Designing a nanobody against a bacterial DUF4198 domain-containing protein

Target, a bacterial DUF4198 domain-containing protein: MRISTAFLATLLTAATAQAHDLWLDHKANGYELLYGHRHSGHSGQDTIEYKPDAVKQVVCFDTNGKAIGQGATESYPARLAGDCATAYALLSSGYWTKTPYGNKNVPKDQVEVAVSSWLSFEGVKRIDHWGQALARPLTQDLELVPLEDPLALGEGDKLRLLVTFRGQPAAKAVVAYDGKPRGETGPDGLVNVKVRHGGPQAIEATLRRALDGTKADEEVHTSTLSFDLGGRP

Starting nanobody, numbered sequentially along the chain: EVQLVESGGGLVQPGGSLRLSCAASDYTFSETEYGWYRQAPGKGREFVAAISPGGITLYADSVKGRFTISRDNSKNTVYLQMNSLRAEDTAVYYCAALPRDPDEDDYWGQGTQVTVSS

In silico complex, binder last:
């Protein structure tokens, strides 16, 4: 079978077509969960207010991978106190259906004509301190797991990643760096990404799972791994 | 690459009929949702009718009972039968292919002019 534009477009669209970024902004006294356009040309960042009930988890992990705190999620933005080795958040805006009138935030059984429909999950993992115990999945969600200390990397270095779902290697996850597809995982869940600059790093994985139900055709999971490096961005 | 070519437009008197055709160069045609949209001068593009792979149809309120969308999978062609035409139906009519992938852009034809005038 020729690799067609449809296969490459699925690879590209799965990795590059997320219209919005999800990130944990680290402040002196903790973190804020933000959504929108992280690198807007107008103001540097341009945020969109999510509904608090879309926030499913906000968790702080120590260097041993132990959960040591939970976020405050009652109001926008969700907040996480303290300083985490890994800070993690999961957002789900629920069901989406593409219709001839456009995308609607409803399950497909609530529209007359559904072109397609999906259940959305969006995660972010931010690493500020490393311990070898963190070289494993910390969640049951789609997760990018650095196999070595990512904070020790520089431009030109290889970032070795394991992509997991429900704690197991995830095949067919599309991996993007700064929004550009760089690879797809095989059965072992492994993928390598070359570090291309200093400063903030963002690597995103996308996994689509068929869902044989009346409310959606598939689950669409995205997860962003972020960390900061020294040097120029 | 999906290519869509509309035909069948023209000038017609109020109360008349036209049948538009959309030939699709799309080897996934039988699995693809198609629609008709229209744009009057100085206005935005608006939805007219859509048809699913399984033949389920949807119509804008303004055309219900007057327009019928259909598809022929053996000819990769979508049709819009327009009856009881009114002056407000005057527009450029576009065929669109609506991919199931939420991240894939829709595909559009170049359009065909329909003019309803006495």

All structures and binding effects described here are computed predictions, not measurements.

1. In the binder's CDR3, R100 hydrogen-bonds to target V115 and S116 and forms a salt bridge with D217, while binder D103 pairs with target R208. What happens with R100→K and D103→F? Prediction: The design ranks better, and both swaps are kept. In a shifted pose, K100 lies against target V115 and S116, retaining the backbone bond to S116, and F103 rests on target T206 and V220. Nonpolar packing may repay the lost salt bridges, though neither swap can be credited alone.

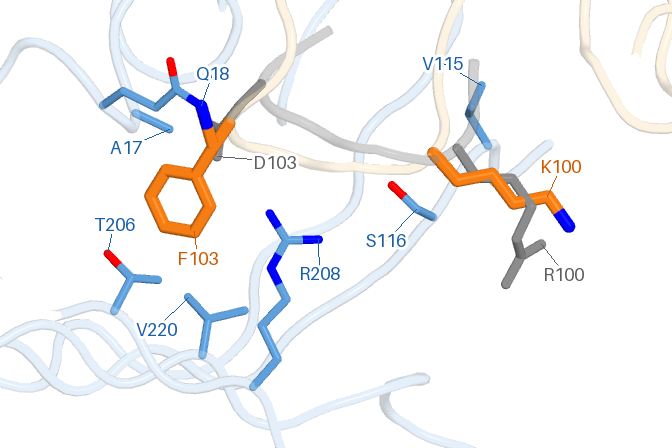
R100→K and D103→F near target V115, S116, T206, R208 and V220, with old side chains gray, new ones orange and target residues blue. Here and below, any dashes link polar atoms that lie close in one sampled model; some don't hold up in repeat predictions, and the text doesn't count them.

2. Binder L58, in CDR2, touches target P100, Y101, E112 and V113. How does L58→A fare? Prediction: It ranks far worse than the best design so far, so leucine stays. No reliable pose emerges. Alanine is probably too short to fill the space against this target loop.

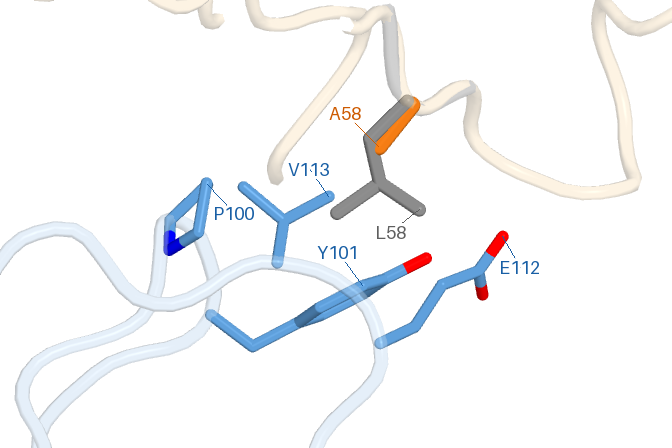
L58→A laid onto the earlier design's pose, beside target P100, Y101, E112 and V113.

3. Binder E33, in CDR1, leans on target V115. What does E33→Y do? Prediction: The swap is computed to be favorable and carries forward. Y33 spreads across target V113, A114 and V115 and hydrogen-bonds to the A114 backbone, although the pose shifts and binder K100 loses its packing against target S116. An aromatic ring likely suits this nonpolar stretch better than a carboxylate.

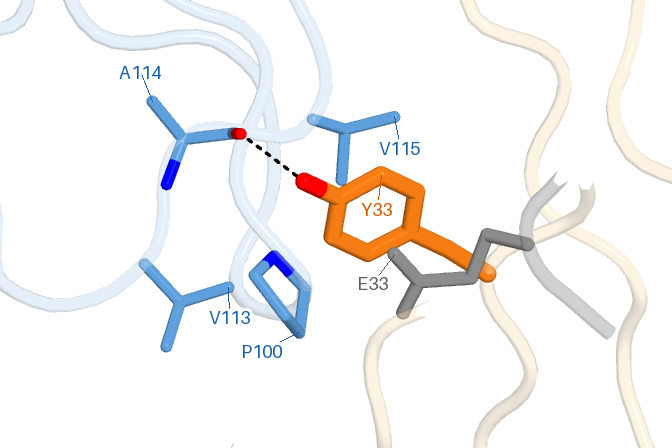
E33→Y with target P100, V113, A114 and V115.

4. Binder S52, in CDR2, has no steady target contact, and P99, in CDR3, makes a backbone hydrogen bond to target K98. What follows from S52→T with P99→V? Prediction: The pair ranks better and is adopted. The pose adjusts, T52 meets target V113, and V99 retains the backbone bond. Threonine's extra methyl group may extend the packing, but this step cannot separate the two swaps.

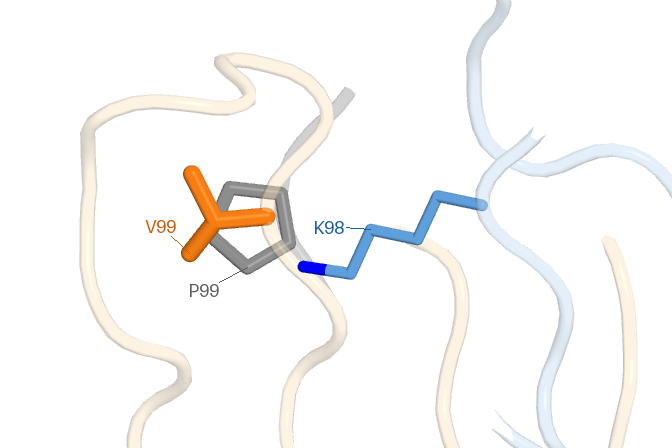
P99→V beside target K98, with the old binder laid onto the new pose.

5. Binder K100 touches target V115 and bonds through its backbone to S116, while binder F103 now sits against target Q18, R208 and V220. What about K100→Q with F103→Y? Prediction: This is computed to be strongly unfavorable, and neither swap is kept. Q100 contacts target W118 and hydrogen-bonds to R208, while Y103 moves to target Y35 and I48. The changed partners suggest that CDR3 has slipped from its seat.

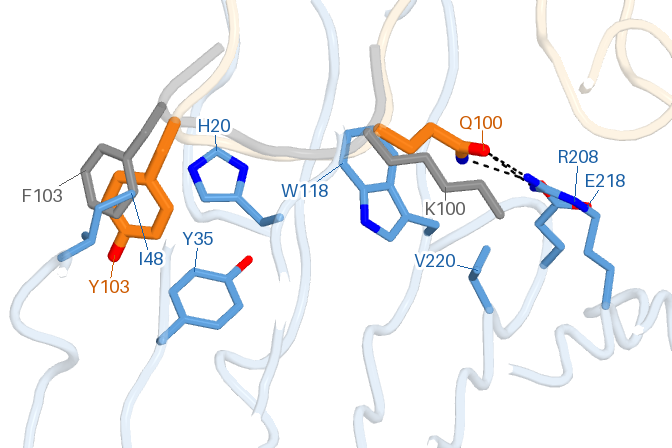
K100→Q and F103→Y near target Y35, I48, W118 and R208, with the old binder laid onto the new pose.

6. Binder A50, in CDR2, touches target P100, and binder P102, in CDR3, touches target W118. Where do A50→V and P102→M lead? Prediction: The design ranks about the same, and the best design so far stands. V50 adds target V113 and M102 adds target V220, but the pose shifts and binder L58 loses target P100 and Y101. The gains and losses plausibly cancel.

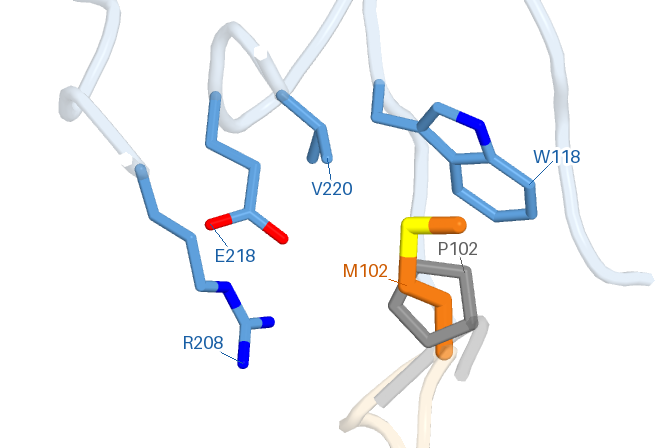
P102→M among target W118, R208, E218 and V220.

7. Binder Y33 covers target V113 and V115 and bonds to the A114 backbone, while binder F103 meets target Q18, R208 and V220. How do Y33→V and F103→Y compare? Prediction: They rank worse and are dropped. In the shifted pose, V33 holds only target V115, and Y103 merely grazes target R208, V220 and T222, though binder K100 regains packing against target S116. Shorter reach at 33, an added hydroxyl at 103, or both may be responsible.

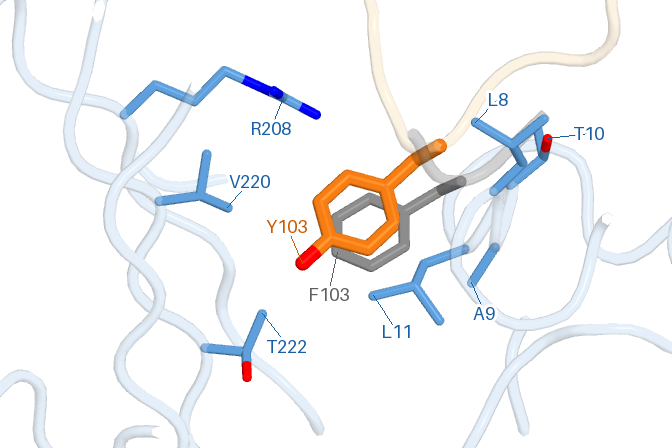
F103→Y near target R208, V220 and T222.

8. Binder P102 still rests on target W118. What is the effect of P102→I alone? Prediction: It ranks better and joins the best design so far. With a shift in pose, I102 stays on target W118 and gains a backbone hydrogen bond to target Q18. Replacing proline frees the backbone and supplies an amide hydrogen, which may allow that bond while preserving nonpolar contact.

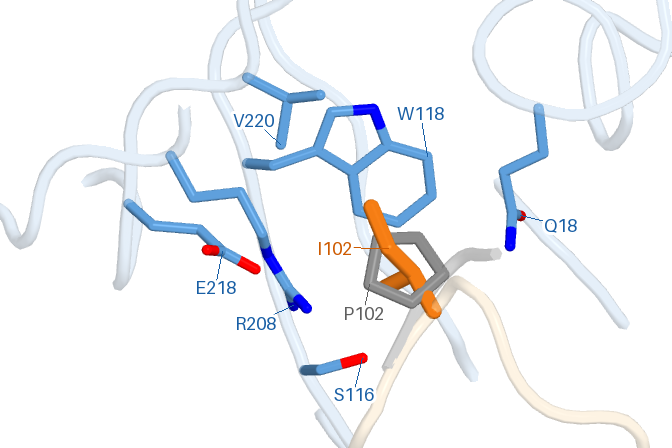
P102→I with nearby target residues, including Q18 and W118.

9. Binder Y33 lies along target V113 to V115, and binder L58 against target P100, Y101, E112 and V113. What comes of Y33→R with L58→V? Prediction: The combination ranks far worse and is set aside. R33 lands on target R160 and L190 and hydrogen-bonds to N192, while V58 meets target L162. Both have left their patch, perhaps because a charge and a shorter side chain fit it poorly.

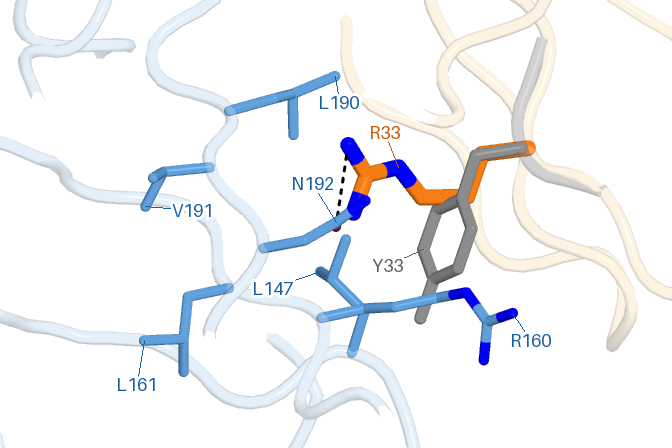
Y33→R near target R160, L190 and N192, with the old binder laid onto the new pose.

10. Binder A50 contacts target P100, and binder F103 now lies on target T206, R208 and V220. What do A50→W and F103→I bring? Prediction: They are computed to be highly unfavorable and are discarded. The binder cannot be placed with confidence. Tryptophan may crowd target P100, and isoleucine may cover less surface than the ring, but their shares are unknown.

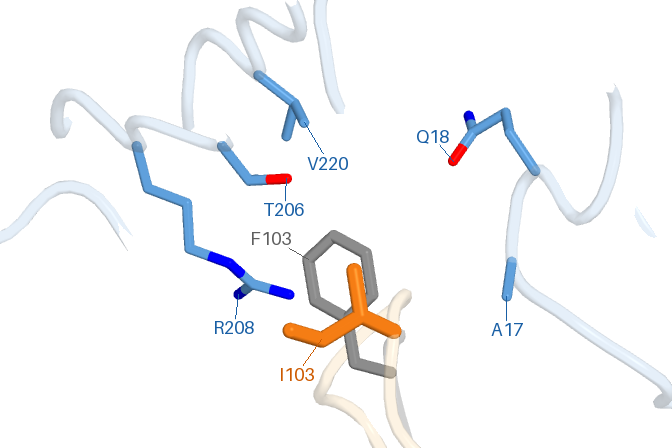
F103→I with target A17, Q18, T206, R208 and V220.

11. Binder T52 touches target V113, and binder D106, in CDR3, forms a salt bridge with target K98. How does the design respond to T52→I and D106→Q? Prediction: It ranks far worse, so T52 and D106 remain. The pose is too uncertain to read. Neutral glutamine cannot keep the salt bridge, a plausible cost, although extra bulk at 52 could also matter.

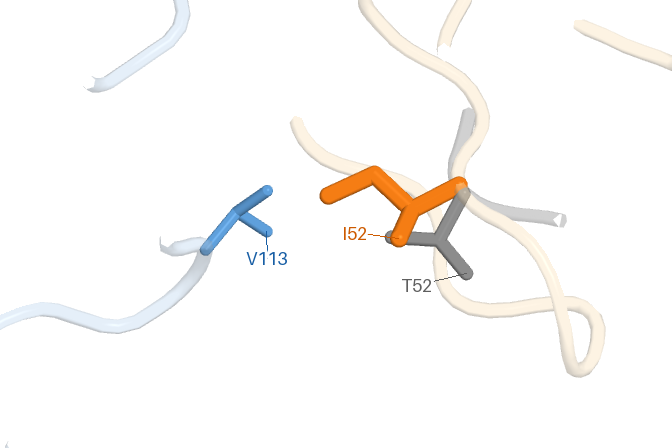
T52→I laid onto the earlier design's pose, beside target V113.

12. Binder L98, in CDR3, spans target P100 and V115. What happens with L98→P? Prediction: The swap is computed to be strongly unfavorable and is not kept. The pose shifts, and the new proline reaches only target V115, which binder K100 now also touches. Proline probably lacks the reach to bridge both target residues and may distort CDR3.

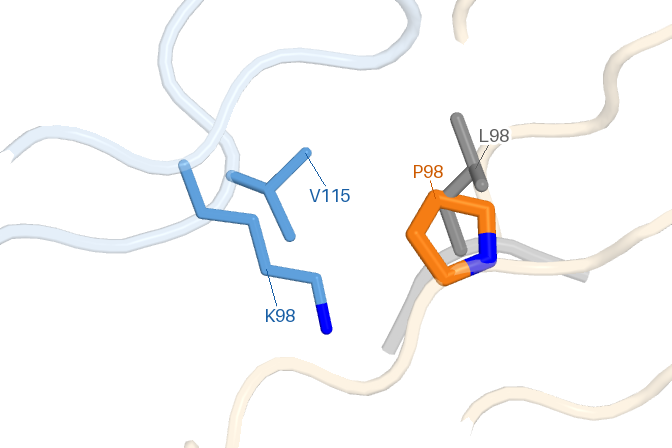
L98→P near target K98 and V115, with the old binder laid onto the new pose.

13. Binder L58 meets target P100, Y101, E112 and V113, while binder F103 meets target T206, R208 and V220. What about L58→S with F103→L? Prediction: The pair ranks worse and is left behind. In a shifted pose, S58 only brushes target Y101, E112 and V113, and L103 retains just target R208. Binder K100 picks up target V115, but that apparently cannot offset the packing lost with smaller side chains.

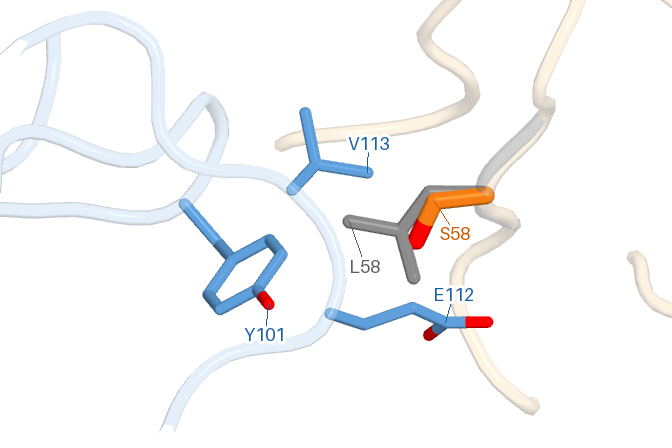
L58→S near target Y101, E112 and V113, with the old binder laid onto the new pose.

14. Binder D101, in CDR3, forms a salt bridge with target R208. What does D101→N do? Prediction: The ranking is essentially unchanged, and D101 stays. N101 hydrogen-bonds to the same arginine, and binder K100 gains contact with target V115. A neutral polar partner seems sufficient here.

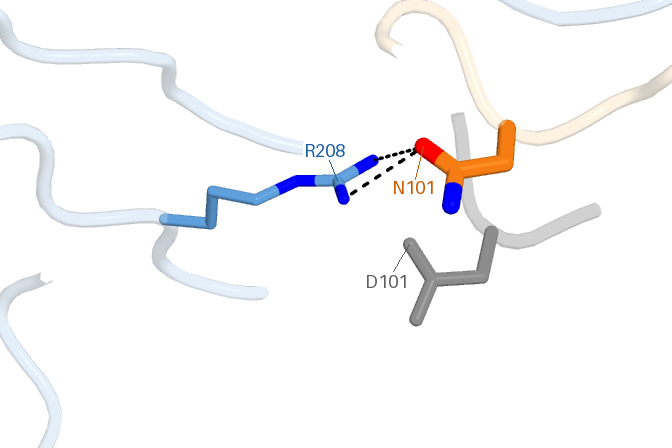
D101→N beside target R208.

15. Binder Y33 rests on target V113 and V115 and bonds to the A114 backbone. How does Y33→D fare? Prediction: It ranks far worse, and tyrosine is retained. The binder adopts a different pose, with D33 touching target V115 and hydrogen-bonding to S116. A short, charged side chain likely cannot replace the ring's broad cover, consistent with step 3.

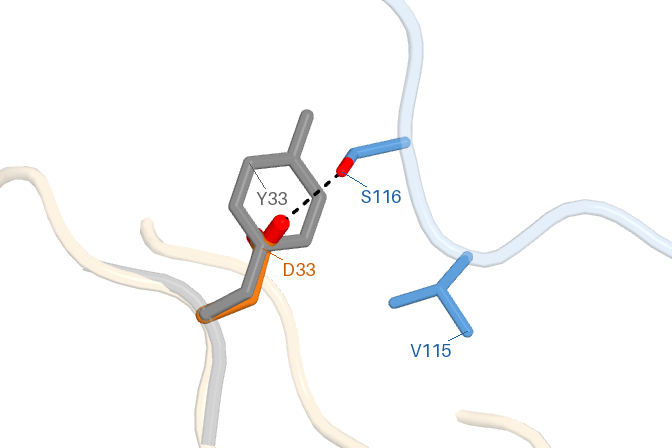
Y33→D near target V115 and S116, with the old binder laid onto the new pose.

The best design overall comes from step 8 and carries E33→Y, S52→T, P99→V, R100→K, P102→I and D103→F. It ranks far better than the start, and its interface is predicted with confidence.

Final sequence: EVQLVESGGGLVQPGGSLRLSCAASDYTFSETYYGWYRQAPGKGREFVAAITPGGITLYADSVKGRFTISRDNSKNTVYLQMNSLRAEDTAVYYCAALVKDIFEDDYWGQGTQVTVSS

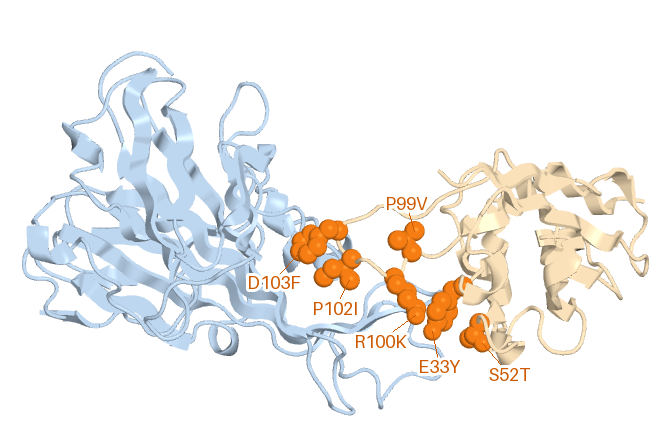
The final complex, with the target pale blue, the binder pale orange and side chains that differ from the start as orange spheres.

What, then, does this target want from a binder? The predictions favor broad nonpolar cover of target P100, Y101, V113 and V115. Single swaps support tyrosine at binder position 33 and leucines at 58 and 98. Binder A50 and T52 add to that surface, as do the unvaried framework residues Y37 and F47. In CDR3, the predictions favor isoleucine at 102 against target W118 and, on evidence from paired swaps only, phenylalanine at 103 against target T206, R208 and V220.

Polar contacts complete the modelled interface. Binder V99 and K100 make backbone bonds to target K98 and S116, respectively, and binder position 101 serves target R208 as either aspartate or asparagine. An acid at binder position 106 is probably worth keeping for target K98. The predictions argue against a short or charged residue at binder position 33, a smaller one at 58, proline at 98 and, less certainly, a very bulky one at 50.